The target was a DUF3489 domain-containing protein from Rhodobacterales.

Target sequence: MTQSSKPKTKKAQLIQMLNRKAGADVATISEKLGWQSHTTRAALTGLRKAGFEISAEKQGQGDPLSYRITAQPADAA

Starting antibody Fv, numbered sequentially along each chain: VH: QVQLVQSGAEVKKPGASVKVSCKAFGYTFTGYAIHWVRQAPGQGLEWVGWINIRTGESNYAQKFQGRVTMTRDTSISTAYMELSRLRSDDTAVYYCARISVEALAMDIWGQGTMVTVSS VL: DIQMTQSPSSVSASVGDRVTIACRASESIVEDVNWYQQRPGKAPQLLIYAASRLQSGVPSRFSGSGSGTDFTLTINSLQPEDFATYYCQQNLFDPDTFGGGTKLEIK

Every structure and binding outcome described here was computed, not measured.

## Mutant 1

With heavy-chain I34→L and T55→N, the modelled complex seemed more tightly bound. Threonine had only grazed target E53, whereas the longer asparagine hydrogen-bonded to it, a plausible source of the gain. Position 34 had no lasting target contact before or after, though an indirect effect was possible. This mutant became the parent.

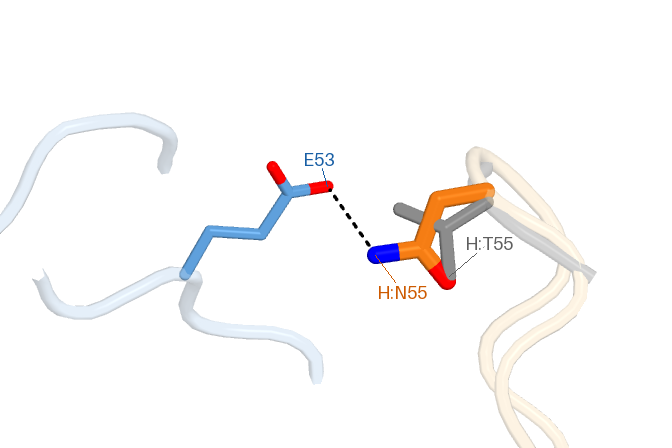
Heavy-chain T55→N beside target E53, with the old side chain gray, the new one orange and the target blue. In every panel, a dashed line is a polar contact in that particular model; only those that persist from model to model count as bonds in the text.

## Mutant 2

The pair heavy-chain R54→H and light-chain L92→V fell far short of the parent in the predictions. R54 had formed a salt bridge with target E53 and a hydrogen bond to the target Q72 backbone, while L92 had rested against target A42 and A43. The shorter replacements may have lacked the reach, but the mutant could not be placed reliably.

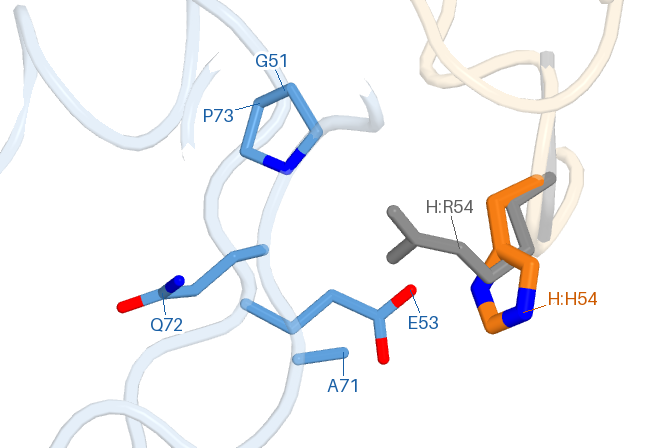
Heavy-chain R54→H with target E53, Q72 and P73.

## Mutant 3

Heavy-chain Y32→M and N52→R with light-chain E31→R made a much looser binder by prediction. Y32 had leaned on target A74, N52 had skimmed target G51 and E53, and E31 had held target T9 and K10. An arginine near that lysine could be repelled, but no trustworthy binding geometry emerged to check this.

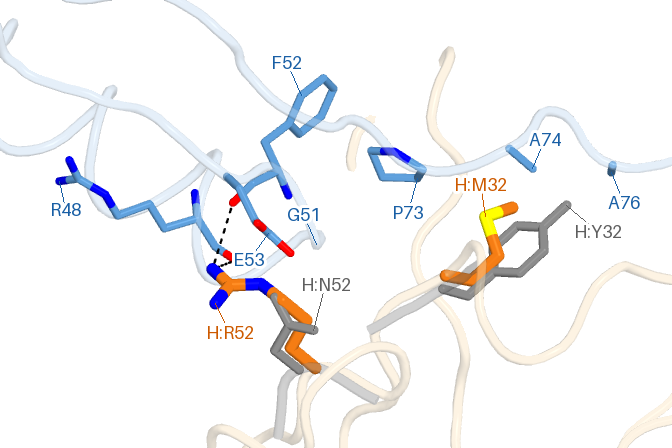
Heavy-chain N52→R and Y32→M with target G51, E53 and A74.

## Mutant 4

In this binder, heavy-chain R54→N with light-chain V30→W and L92→V sharply reduced predicted binding. V30 had touched target W35, and the new contacts could not be modelled with confidence. Like mutant 2, this one removed R54 and shortened L92, casting suspicion on those changes without separating them.

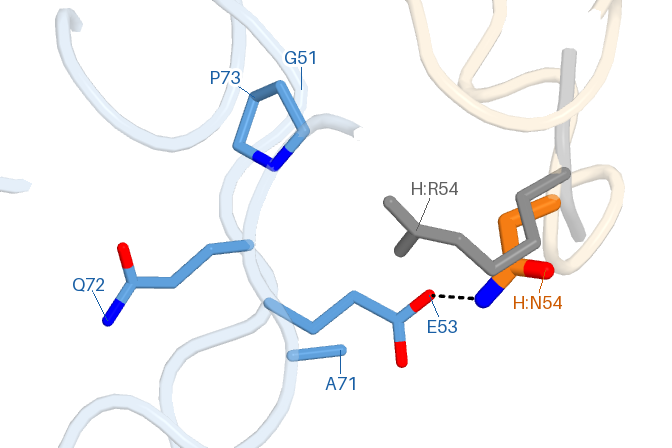
Heavy-chain R54→N with target E53, Q72 and P73.

## Mutant 5

Compared with the parent, the binder carrying light-chain I29→V and F93→Y showed a gain in predicted affinity. Tyrosine kept phenylalanine's contact with target A42 and added a hydrogen bond to target H38. That may have helped, although V29, which like I29 stayed off the target, could also have mattered. Both mutations were carried forward.

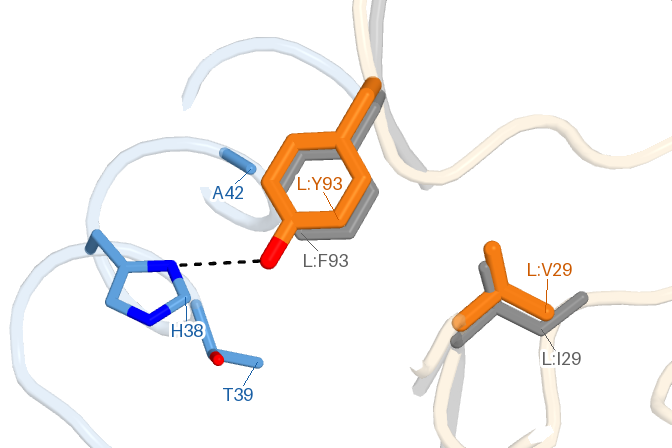
Light-chain F93→Y and I29→V with target H38, T39 and A42.

## Mutant 6

When heavy-chain Y32→D was modelled, the complex was destabilized. The tyrosine had lain against target A74, whereas aspartate put a negative charge near target D75. Repulsion between the carboxylates was the likely cost.

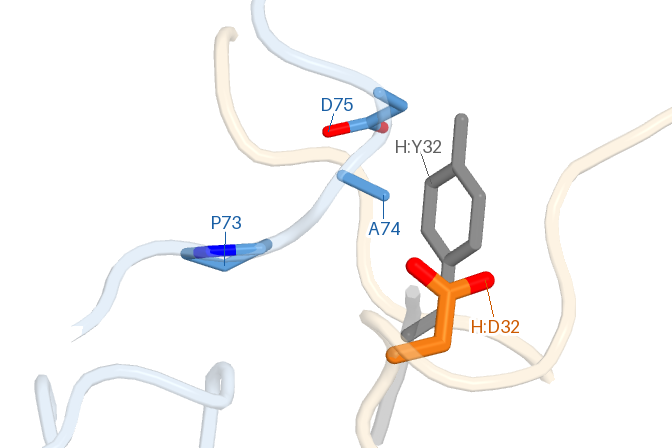
Heavy-chain Y32→D with target P73, A74 and D75.

## Mutant 7

With light-chain D94→T, the predicted complex looked more tightly bound. Threonine stayed against target K49 and exchanged the salt bridge for a hydrogen bond. Light-chain D96 already paired with that lysine, so another acid may have been dispensable, though that alone did not explain a gain. This became the parent.

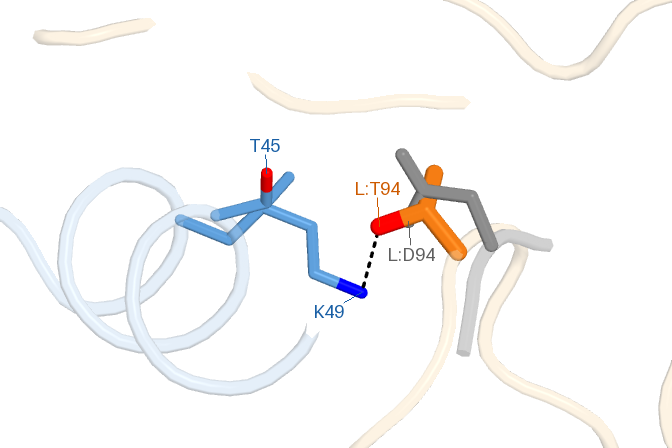
Light-chain D94→T with target T45 and K49.

## Mutant 8

Heavy-chain Y32→S roughly matched the parent in predicted binding and was not kept. In this parent the tyrosine touched and hydrogen-bonded to target D75. Serine lost those contacts, while heavy-chain V101 picked up target A74 and D75. This suggested that mutant 6 had suffered more from the added charge than from the missing ring.

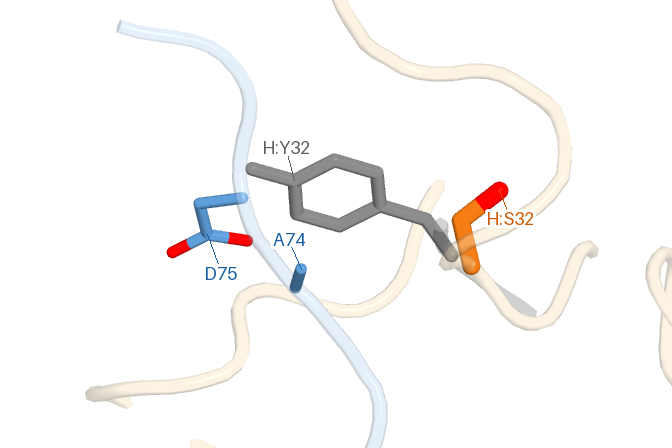
Heavy-chain Y32→S with target A74 and D75.

## Mutant 9

Heavy-chain A33→T with light-chain E31→D was predicted to make a looser binder than the parent. Position 33 traded nonpolar contact with target A50 for a hydrogen bond to the target K49 backbone. The shorter acid at 31 held on to target K10 but lost T9. Either loss of packing could have been responsible.

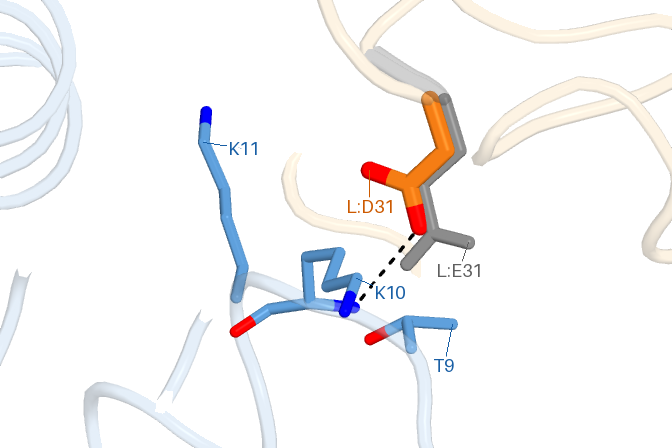
Light-chain E31→D with target T9, K10 and K11.

## Mutant 10

Light-chain V30→W left predicted binding essentially unaltered. The large indole kept valine's contact with target W35 and also reached target K10, to no evident benefit, so the parent stayed. This tolerance made tryptophan a less likely culprit in mutant 4.

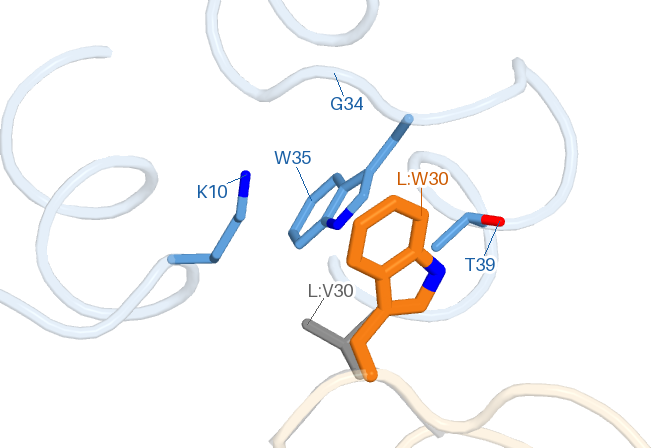
Light-chain V30→W with target K10, W35 and T39.

## Mutant 11

Relative to the parent, the binder carrying heavy-chain W50→E and light-chain N91→W showed a large loss of predicted affinity. W50 had covered target R48 and K49, but glutamate touched only K49 and formed no salt bridge. Position 91, previously just brushing target K11 and G46, now pressed on target K49 and A50. Lost aromatic packing, new bulk or both may have disturbed the fit around the lysine.

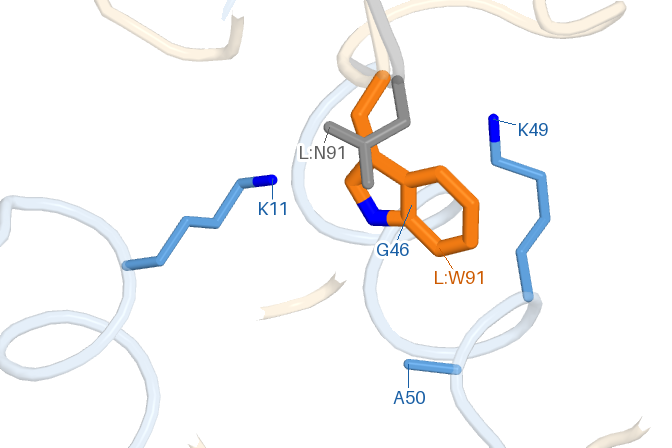
Light-chain N91→W with target K11, G46, K49 and A50.

## Mutant 12

When heavy-chain G31→L and N55→I were modelled with light-chain L92→I, the complex was strongly destabilized. L31 touched target A74 but lacked glycine's backbone hydrogen bond to it, and nonpolar I55 gave up the hydrogen bond to target E53. The β-branched I92 kept target A43 but lost A42. The damage could not be assigned to any one change.

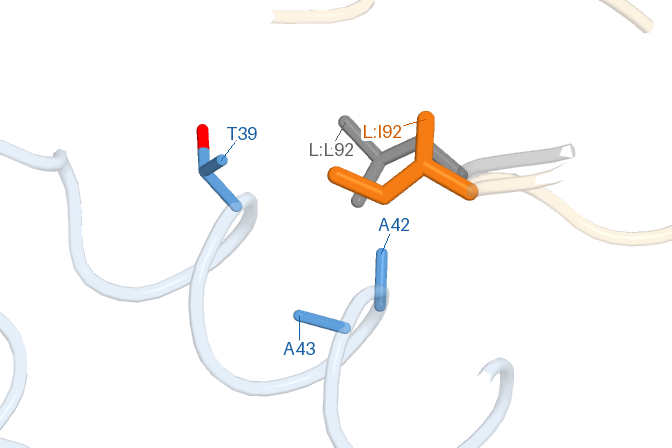
Light-chain L92→I with target T39, A42 and A43.

## Mutant 13

With heavy-chain I53→P and light-chain Y93→G and T94→D, the modelled complex seemed more tightly bound. Glycine gave up target H38 and A42 but kept a backbone hydrogen bond to target K49. The restored D94 lay against that lysine without threonine's hydrogen bond, and position 53 remained off the target.

These contacts did not explain the gain. Proline stiffens a backbone and glycine frees it, so loop shape may have mattered. All three mutations passed into the new parent.

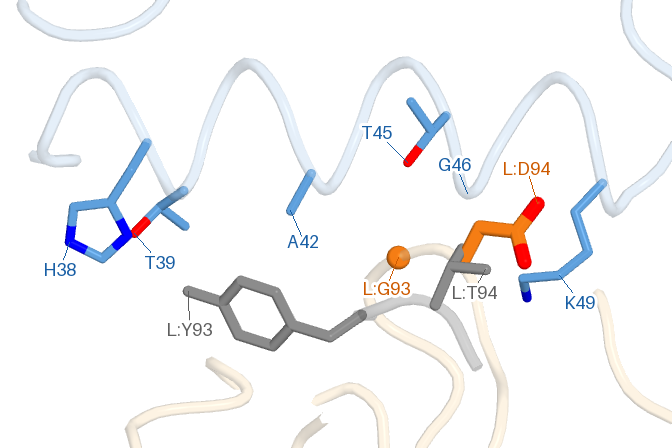
Light-chain Y93→G and T94→D with target H38, A42 and K49.

## Mutant 14

Heavy-chain N55→R underperformed the parent in predicted binding. Arginine kept the contact with target E53 and even added a salt bridge, but light-chain D94 and D96 no longer nestled against target K49. With heavy-chain R54 already paired with E53, another long cation may have offered little while shifting the fit.

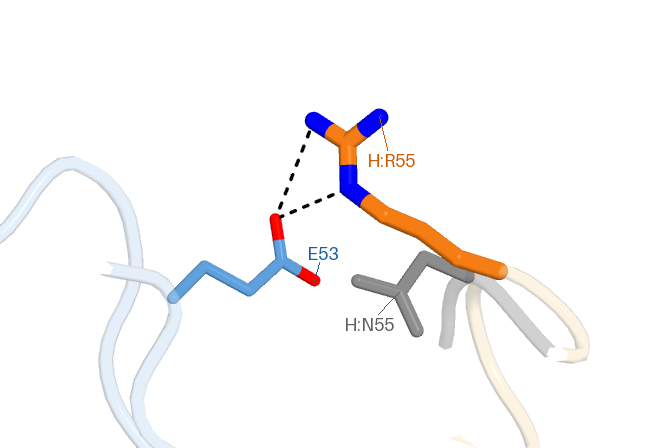
Heavy-chain N55→R with target E53.

## Mutant 15

Heavy-chain V101→E with light-chain R53→D gave a binder predicted to be looser. Glutamate preserved the contact with target P73. R53, despite the like charge, had lain against target K6 and hydrogen-bonded to the target P7 backbone. Aspartate did neither, and light-chain S52 also lost its bond to K6, so reach may have counted for more than charge.

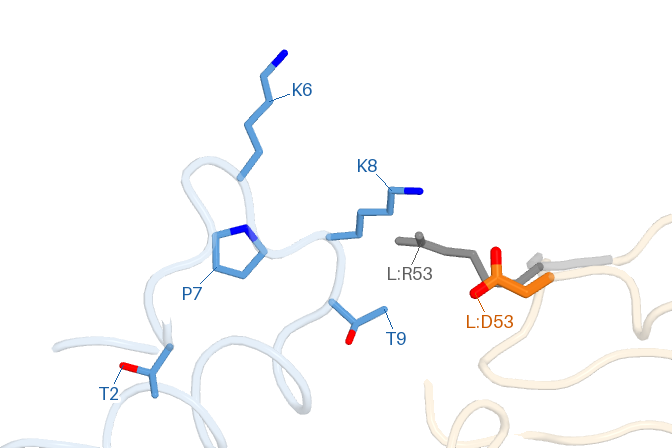
Light-chain R53→D with target K6, P7 and T9.

## Mutant 16

Heavy-chain I99→L with light-chain D96→F greatly reduced predicted binding. Leucine still met target A50, as isoleucine had. Phenylalanine touched target K49 but could not replace the salt bridge, and light-chain G93 lost its bond to that lysine. An enclosed charge left without partners was the likelier cause, though neither mutation was tested alone.

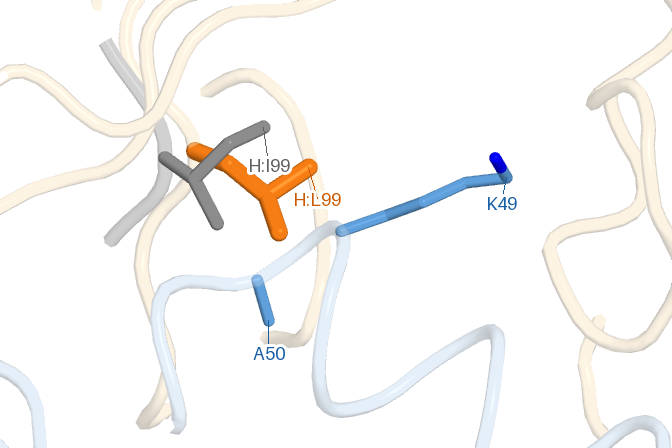
Heavy-chain I99→L with target K49 and A50.

## Mutant 17

Compared with the parent, the binder carrying heavy-chain W50→Q lost predicted affinity. Glutamine kept target K49 but lost R48, just as glutamate had in mutant 11. A new salt bridge from light-chain D94 to K49 did not compensate, suggesting that the broad indole face mattered.

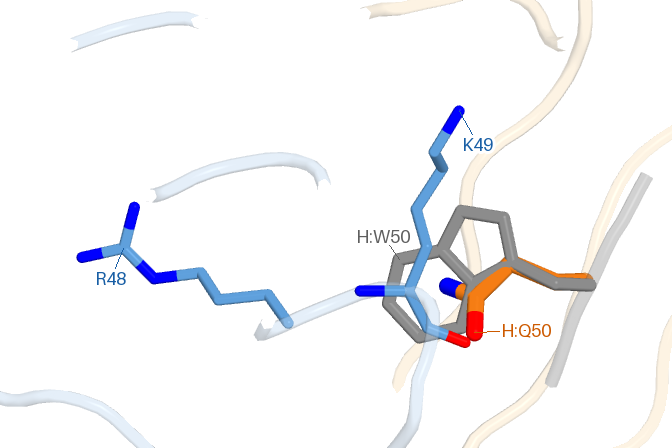
Heavy-chain W50→Q with target R48 and K49.

## Mutant 18

When heavy-chain A33→I was modelled with light-chain V30→N and G93→Y, the complex was severely destabilized. A33 had sat against target A50, V30 against target K10 and W35, and G93 had bonded to target K49. The mutant's placement was too uncertain to read. Earlier parents had accommodated Y93, so crowding at 33 or polarity at 30 was plausible, although tyrosine might have fitted this parent differently.

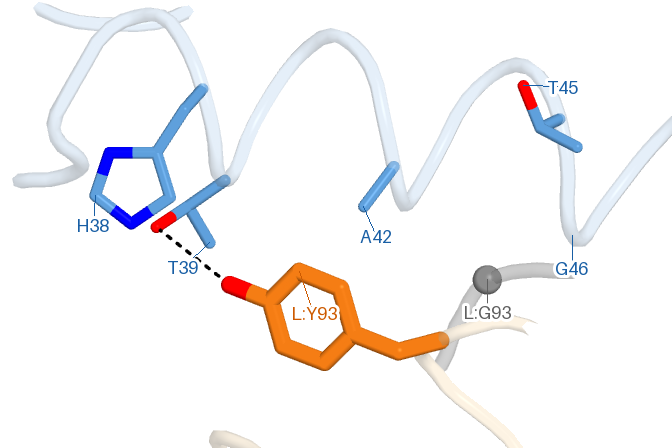
Light-chain G93→Y with target H38, A42 and G46.

## What the predictions favored

Mutant 13 was the best of the series and was predicted to bind far better than the start. It differed from the start by heavy-chain I34→L, I53→P and T55→N and light-chain I29→V and F93→G.

Final sequence: VH: QVQLVQSGAEVKKPGASVKVSCKAFGYTFTGYALHWVRQAPGQGLEWVGWINPRNGESNYAQKFQGRVTMTRDTSISTAYMELSRLRSDDTAVYYCARISVEALAMDIWGQGTMVTVSS VL: DIQMTQSPSSVSASVGDRVTIACRASESVVEDVNWYQQRPGKAPQLLIYAASRLQSGVPSRFSGSGSGTDFTLTINSLQPEDFATYYCQQNLGDPDTFGGGTKLEIK

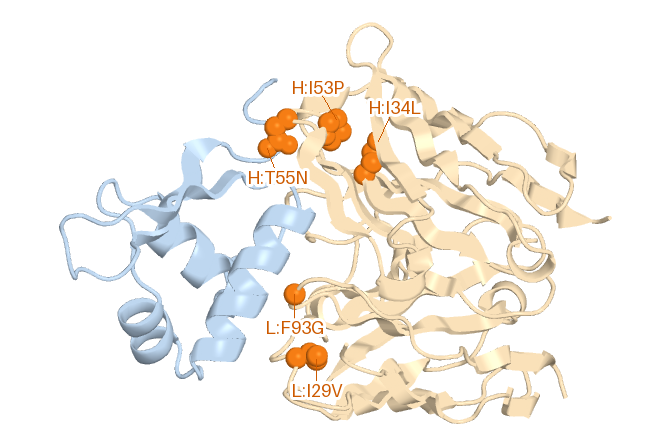
The whole final complex, with the target pale blue, the binder pale orange and side chains that differ from the start as orange spheres.

The modelled interface centered on target R48, K49 and A50 at the end of a helix. There the predictions favored tryptophan at heavy-chain 50 and an acid at light-chain 96, with heavy-chain H35 and W47 also surrounding K49. Nonpolar heavy-chain A33 and I99 met A50. Light-chain 93 and 94 were more permissive, with glycine and aspartate in the best combination.

Around that center, the favored designs had heavy-chain R54 and a neutral, polar N55 at target E53, heavy-chain G31 at the target A74 backbone, and light-chain L92 on target A42 and A43. Acidic light-chain E31 and D32 faced target K10 and K11, and the long light-chain R53 reached target K6 and P7. Most of these preferences rested on combined mutations or on contacts alone.

The clearest things to avoid were aspartate at heavy-chain 32, arginine at heavy-chain 55 and a smaller polar residue at heavy-chain 50. An added salt bridge or a larger contact surface did not by itself improve predicted binding.